Target, transcriptional regulator MraZ from the Microgenomates group: MYLGTYYHTVEEKGRISLPVKFRAQLGKKPIMTRGLDGCLFIFSQAEWMDFSQGIEETTITKKTHRDFARLMANEATELEIDAQGRALVPEHLRALAKLSKNVVFAGSVNRVELWDRAMYHEYAEGLEKKAEDIAESIELPARKVGADDKRT

Starting minibinder, 91 residues: QRRRSRYSEADFRVAEKLLEALYAWMDDPNSAEGKRKMREALEEAEQSVPPERKKAFDRIKKAIEEAIAEGLNEEKAERLEDIINEYPRAQ

The predicted pose of the binder on its target:
Amino acid sequence: MYLGTYYHTVEEKGRISLPVKFRAQLGKKPIMTRGLDGCLFIFSQAEWMDFSQGIEETTITKKTHRDFARLMANEATELEIDAQGRALVPEHLRALAKLSKNVVFAGSVNRVELWDRAMYHEYAEGLEKKAEDIAESIELPARKVGADDKRT
Amino acid sequence: QRRRSRYSEADFRVAEKLLEALYAWMDDPNSAEGKRKMREALEEAEQSVPPERKKAFDRIKKAIEEAIAEGLNEEKAERLEDIINEYPRAQ
Repeated sequence: MYLGTYYHTVEEKGRISLPVKFRAQLGKKPIMTRGLDGCLFIFSQAEWMDFSQGIEETTITKKTHRDFARLMANEATELEIDAQGRALVPEHLRALAKLSKNVVFAGSVNRVELWDRAMYHEYAEGLEKKAEDIAESIELPARKVGADDKRT
Repeated sequence: QRRRSRYSEADFRVAEKLLEALYAWMDDPNSAEGKRKMREALEEAEQSVPPERKKAFDRIKKAIEEAIAEGLNEEKAERLEDIINEYPRAQ
């Protein structure tokens, strides 16, 4: 389970240290791809398989979901994690997320998100301004999140 | 009456400097160089700490000094990472 936010910098040529907290669960060959709202998604191999199967199985939005699944898969890459816990973020993904020198890793339960820091703070400030409205507008069911600490 | 999660550039620079030093220290946890660089980063970051954040920073400083004395492993690095990351989000 991925939780919390971690501030990092992009080193030369797009290398970036992964948060220590996330490394064991991400494993040695995590999948990075286009995310939502201007970020990138990072999954372990198992989390990627679960996520991609969920997209392929839904028929209710088949055109939109096919296009989204195609975007996600076409832009997906396996990250190679070096001995120091650094990964190369491919240039096309850095461009998609408009990553500058300062970035944020955000834990999102079943995935890690990578954001440009300025864009993340702008997004987070927007959420804070709407926090009570968001909480009141959603049904907060007792249903469990699909992540157990065994397999997320 | 500012919210506790309000961000400032000074707070980010503190956290980022300490995290960079932590990750460098993890590359060779037993080296005197990693400990020295971590202590230097701590001293430099402290210069950017405003009076109202001093108590929060002192908790980080204590945790880092304990890790320097005890030695660094992955579990301690995870704990330090969490403590440092709370700094720009805490009051």

The site comprises the target's strand from Thr5 to Thr9, the segment from Ser17 to Lys21, Gln84 and Arg86, and a helix bearing Arg117, His121 and Glu128. The binder meets it with helices 1 and 4 and both terminal loops. All structures and binding outcomes here are computed, not measured. Each design is compared with the parent sequence, the best up to that point, and substitutions are always in the binder.

With glutamate 16 to aspartate and glutamate 78 to phenylalanine, the predicted interaction suffers. Parent Glu16 only grazes target Asn102, while Glu78 rests against target Val20 and Lys21. The variant has no reliable pose, so neither substitution can be singled out.

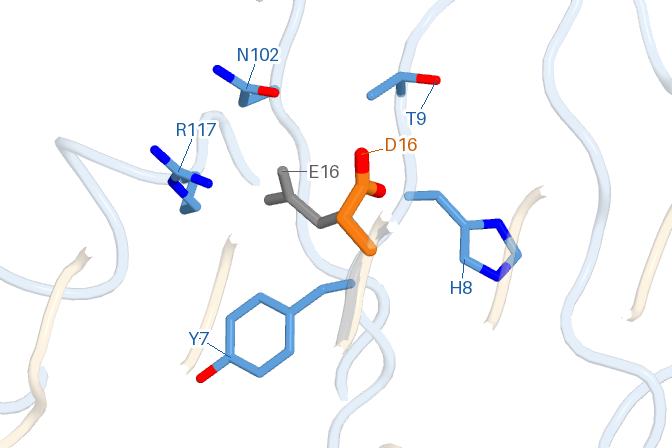
Glutamate 16 to aspartate, overlaid on the parent pose near target Tyr7, Thr9 and Asn102, with the old side chain gray, the new orange and target residues blue. Each close-up shows one of several predicted models, with close polar atoms joined by dashes; the text counts only contacts that most of the models share.

Relative to the parent sequence, tyrosine 7 to serine, alanine 77 to valine and asparagine 85 to valine seem to disfavor complex formation in the model. Placement becomes uncertain. Serine lacks the ring that meets target His121, and the valine side chain cannot reproduce Asn85's hydrogen bond to the target Tyr7 backbone. Ala77 only brushes target Val20.

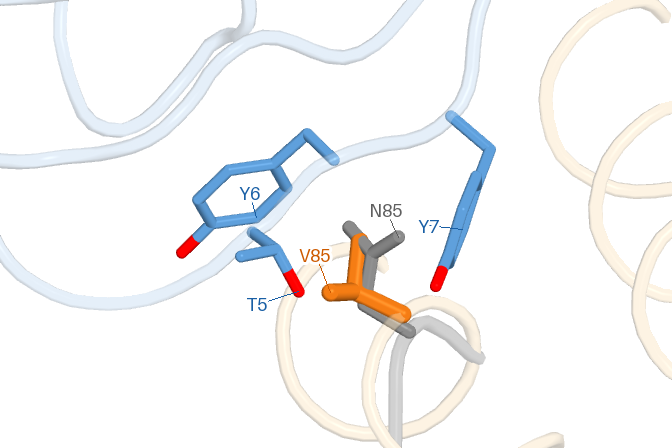
Asparagine 85 to valine, overlaid on the parent pose beside target Thr5, Tyr6 and Tyr7.

For glutamate 74 to glutamine with glutamate 81 to aspartate, the interface is predicted to bind worse, without a dependable pose. Glu74 is peripheral, but Glu81 lies against target Tyr6, Pro19 and Val20 and hydrogen-bonds to the backbone of Val20 and Lys21. Aspartate, one methylene shorter, may struggle to do both.

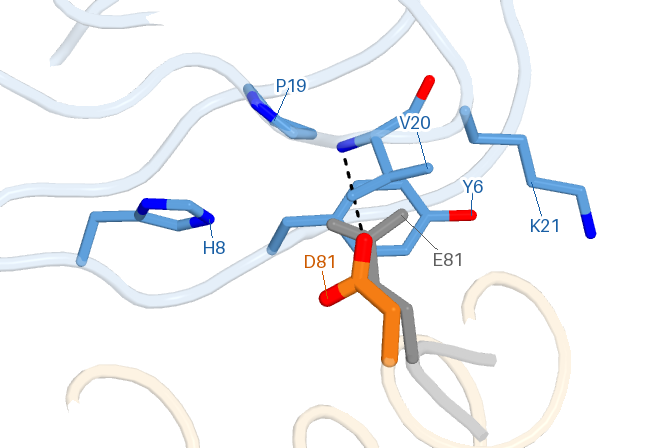
Glutamate 81 to aspartate, with target Tyr6, Pro19, Val20 and Lys21.

The design combining phenylalanine 12 to histidine and tyrosine 23 to aspartate ranks below the parent sequence in predicted binding. Its pose is unresolved. Phe12 covers target Tyr7, Arg117 and His121, and Tyr23 covers target His8, Ser17 and Val20; more polar replacements plausibly suit these packing roles poorly.

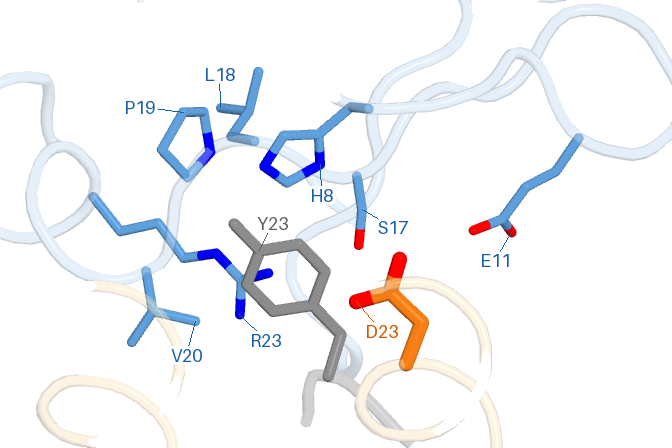
Tyrosine 23 to aspartate, with target His8, Ser17 and Val20.

Glutamate 9 to lysine and phenylalanine 12 to arginine probably leave the binder less tightly bound, by prediction. No convincing complex emerges. Parent Glu9 forms a salt bridge with target Arg117, and two new positive charges near that arginine could repel it.

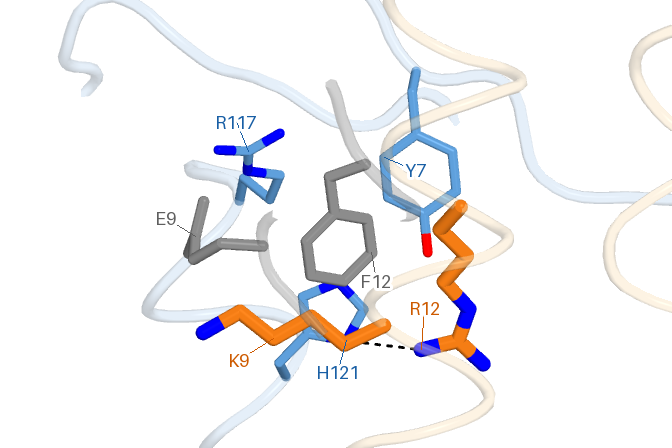
Glutamate 9 to lysine and phenylalanine 12 to arginine, with target Tyr7, Arg117 and His121.

With tyrosine 23 to histidine and asparagine 85 to phenylalanine, the modelled interaction suffers and the pose is doubtful. Histidine offers target Val20 less nonpolar surface, and phenylalanine has no amide to bond with the target Tyr7 backbone; either could matter.

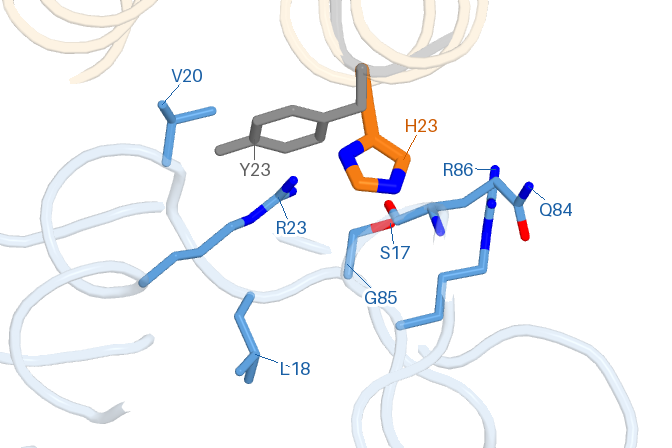
Tyrosine 23 to histidine, overlaid on the parent pose near target Ser17, Val20 and Arg86.

Glutamate 16 to alanine, glutamate 81 to aspartate and aspartate 82 to leucine are predicted to disfavor complex formation. The binder cannot be placed reliably. Besides the shortening at 81, leucine cannot replace Asp82's hydrogen bond to target Tyr6 or its salt bridge with target Lys21.

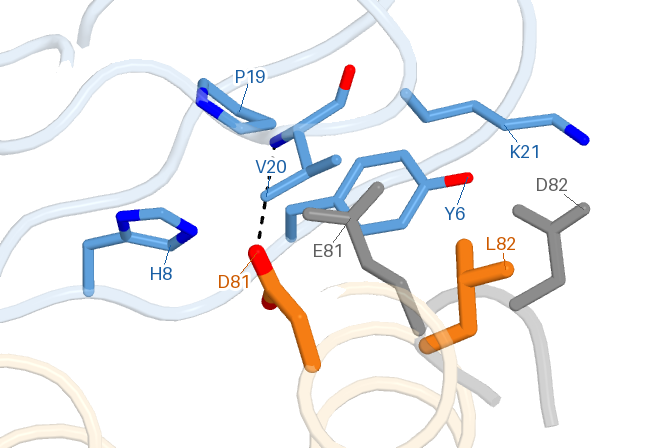
Glutamate 81 to aspartate and aspartate 82 to leucine, with target Tyr6, Val20 and Lys21.

For tyrosine 7 to methionine with arginine 89 to glutamate, computed binding is worse, and the arrangement is uncertain. The terminal loops may lose their hold, since parent Tyr7 leans on target His121 and Arg89 hydrogen-bonds to target Thr5.

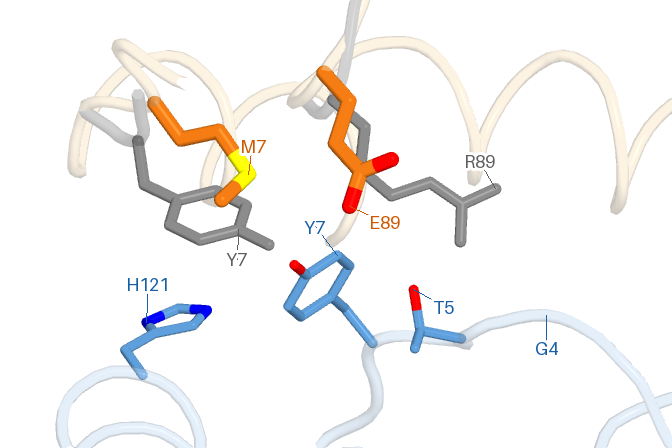
Tyrosine 7 to methionine and arginine 89 to glutamate, overlaid on the parent pose near target Thr5 and His121.

Phenylalanine 12 to isoleucine with glutamate 16 to leucine ranks above the parent sequence in predicted binding. Ile12 keeps target Tyr7 and Arg117 but gives up His121. Where Glu16 scarcely met the target, Leu16 lies across its Tyr7, His8 and Thr9, suggesting that this strand rewards nonpolar cover. Both substitutions are carried forward.

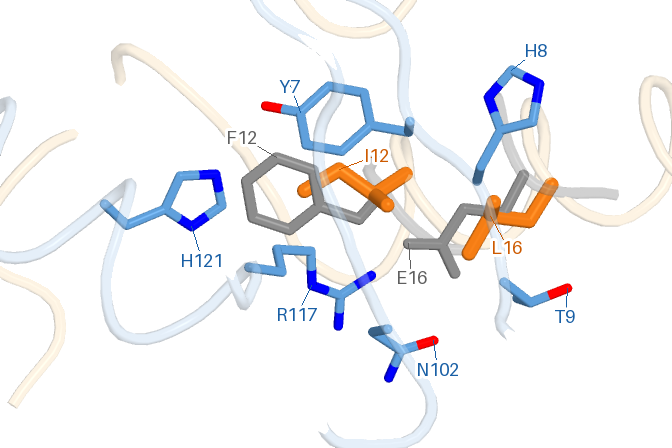
Phenylalanine 12 to isoleucine and glutamate 16 to leucine, with target Tyr7, His8, Thr9 and Arg117.

Glutamine 1 to asparagine and glutamate 78 to valine probably tighten binding, according to the model. Residue 1 has no lasting target contact in either form. Val78 meets target Val20 and Lys21 as glutamate did, and a compact nonpolar group may suit Val20 better. This design becomes the parent sequence.

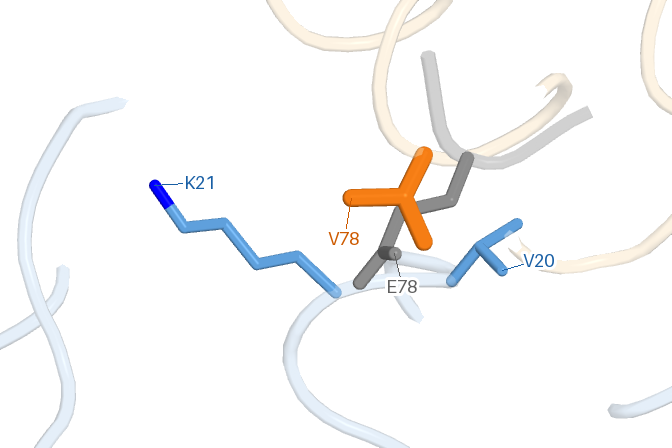
Glutamate 78 to valine, with target Val20 and Lys21.

With leucine 16 to lysine and leucine 19 to tyrosine, the predicted interaction suffers greatly, and no credible pose remains. Lysine puts charge where Leu16 covers the target strand, and tyrosine may crowd a position that only skims target Tyr7.

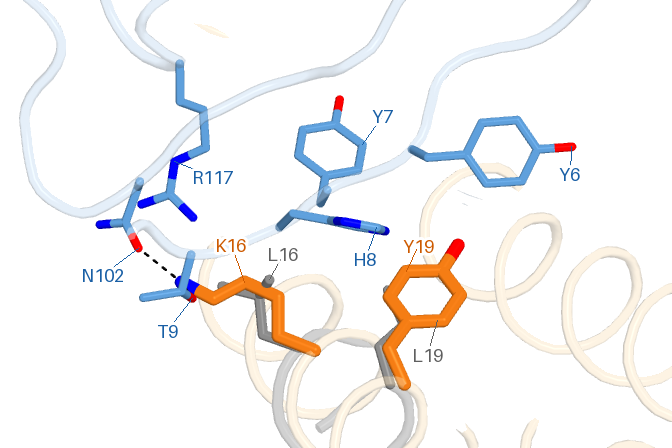
Leucine 16 to lysine and leucine 19 to tyrosine, with target Tyr7, His8 and Thr9.

Arginine 13 to glutamate and asparagine 85 to glutamine seem to favor the modelled complex. Gln85 preserves the packing on target Tyr6 and the hydrogen bond to the target Tyr7 backbone, and binder Arg6 newly touches target Glu128. Residue 13 makes no persistent contact before or after, though an acid may better suit the neighborhood of target Arg117. Both substitutions are retained.

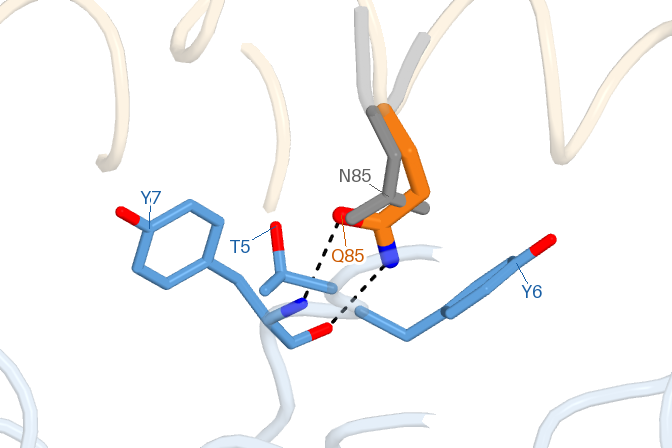
Asparagine 85 to glutamine, with target Thr5, Tyr6 and Tyr7.

For isoleucine 12 to tyrosine with leucine 16 to isoleucine, the interface is expected to bind far worse, with no trustworthy pose. Both parent residues touch target Tyr7. A large polar ring at 12, or branching nearer the backbone at 16, may spoil that fit.

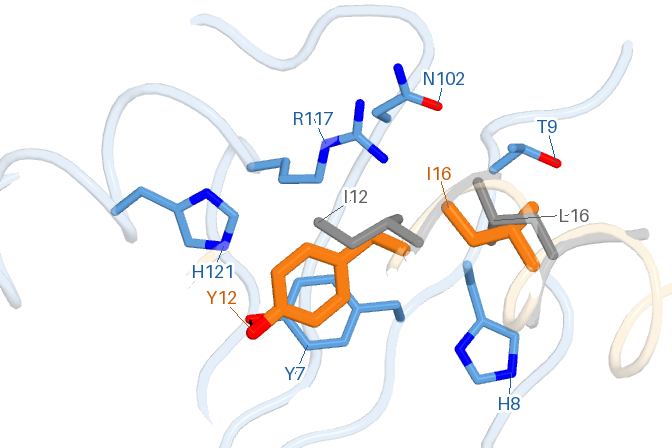
Isoleucine 12 to tyrosine and leucine 16 to isoleucine, with target Tyr7, Thr9 and Arg117.

Isoleucine 12 to arginine with arginine 89 to histidine falls far below the parent sequence in predicted binding. Placement is unreliable. Positive charge again replaces a nonpolar contact with target Arg117, and histidine may not reach the target Thr5 backbone as Arg89 does.

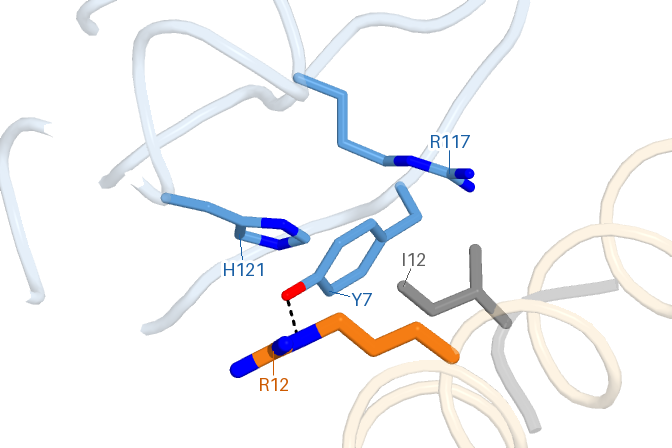
Isoleucine 12 to arginine, with target Tyr7, Arg117 and His121.

Leucine 19 to proline and valine 78 to leucine probably leave the binder much less tightly bound, as modelled. Leu78 keeps target Val20 and Lys21, while Pro19 loses leucine's faint contact with target Tyr7. Binder Ala15 and Glu20 gain contacts with target Tyr7 and Thr9, respectively, but Leu16 loses Thr9 and Arg89 loses its bond to the Thr5 backbone. Proline may distort helix 1.

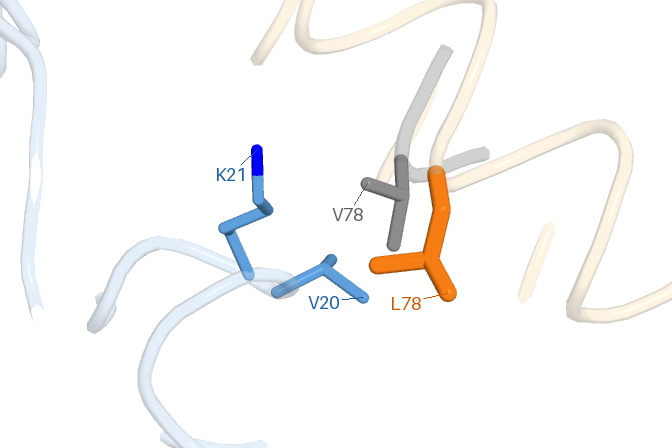
Valine 78 to leucine, with target Val20 and Lys21.

With leucine 19 to methionine, tyrosine 23 to methionine and tyrosine 87 to phenylalanine, the predicted interaction benefits. Met19 grazes target His8 instead of Tyr7. Met23 keeps target Val20 but loses Ser17 and His8, including the hydrogen bond, and residue 87 still has no stable target contact. These contacts do not explain the gain. All three substitutions are carried forward.

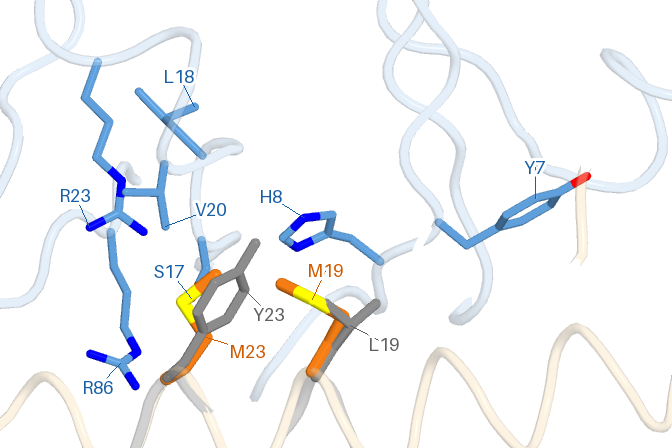
Leucine 19 to methionine and tyrosine 23 to methionine, with target Tyr7, His8, Ser17 and Val20.

Glutamate 81 to aspartate and arginine 89 to methionine are predicted to disfavor complex formation strongly. Asp81 retains target Tyr6 and the Val20 backbone bond, but loses the Lys21 backbone bond and the packing on Pro19 and Val20. Met89 gives up all contact with target Thr5 and merely brushes Tyr7. Either loss could account for the decline.

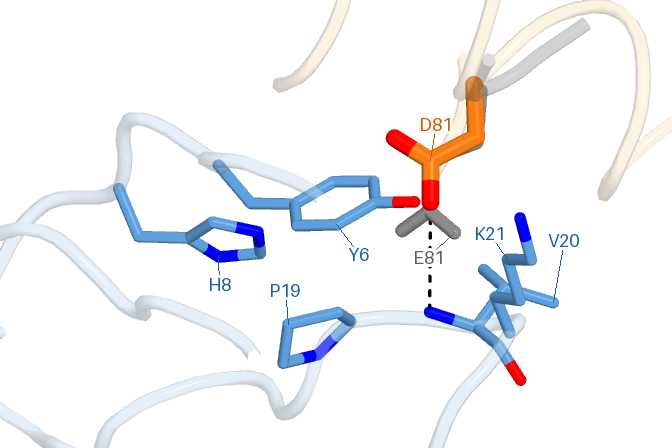
Glutamate 81 to aspartate, with target Tyr6, Pro19, Val20 and Lys21.

The best design overall, from the step that introduces Met19, Met23 and Phe87, is predicted to bind far better than the start, with a confidently modelled interface: NRRRSRYSEADIEVALKLMEALMAWMDDPNSAEGKRKMREALEEAEQSVPPERKKAFDRIKKAIEEAIAEGLNEEKAVRLEDIIQEFPRAQ

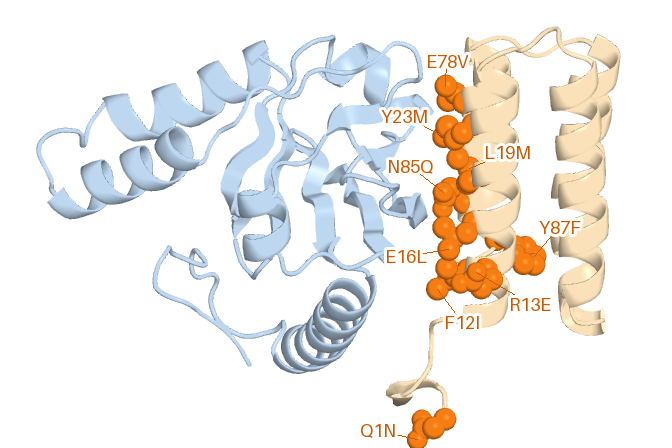
The whole final complex, with the target pale blue, the binder pale orange and side chains differing from the start as orange spheres.

Because substitutions always come in groups, the preferences of individual positions are inferences. On helix 1, the predictions favor nonpolar cover: Ile12 on target Tyr7 and Arg117, Leu16 across target Tyr7 to Thr9, and Met23 and Met26 on target Val20. Acids flank this patch, with Glu9 and, in the best design, Glu13 pairing with target Arg117, and Asp27 with target Arg86.

On helix 4, they favor a compact Val78 by target Val20, a full-length Glu81 reaching the target Val20 and Lys21 backbone, Asp82 engaging target Tyr6 and Lys21, and an amide at 85 for the target Tyr7 backbone. In the loops, binder Arg6 pairs with target Glu128, Tyr7 rests on target His121 and Glu125, and Arg89 holds target Thr5.

The predictions weigh against positive charge at binder positions 9, 12 and 16, polar rings at 12, proline within helix 1, shortening Glu81, and replacing Tyr7 or Arg89.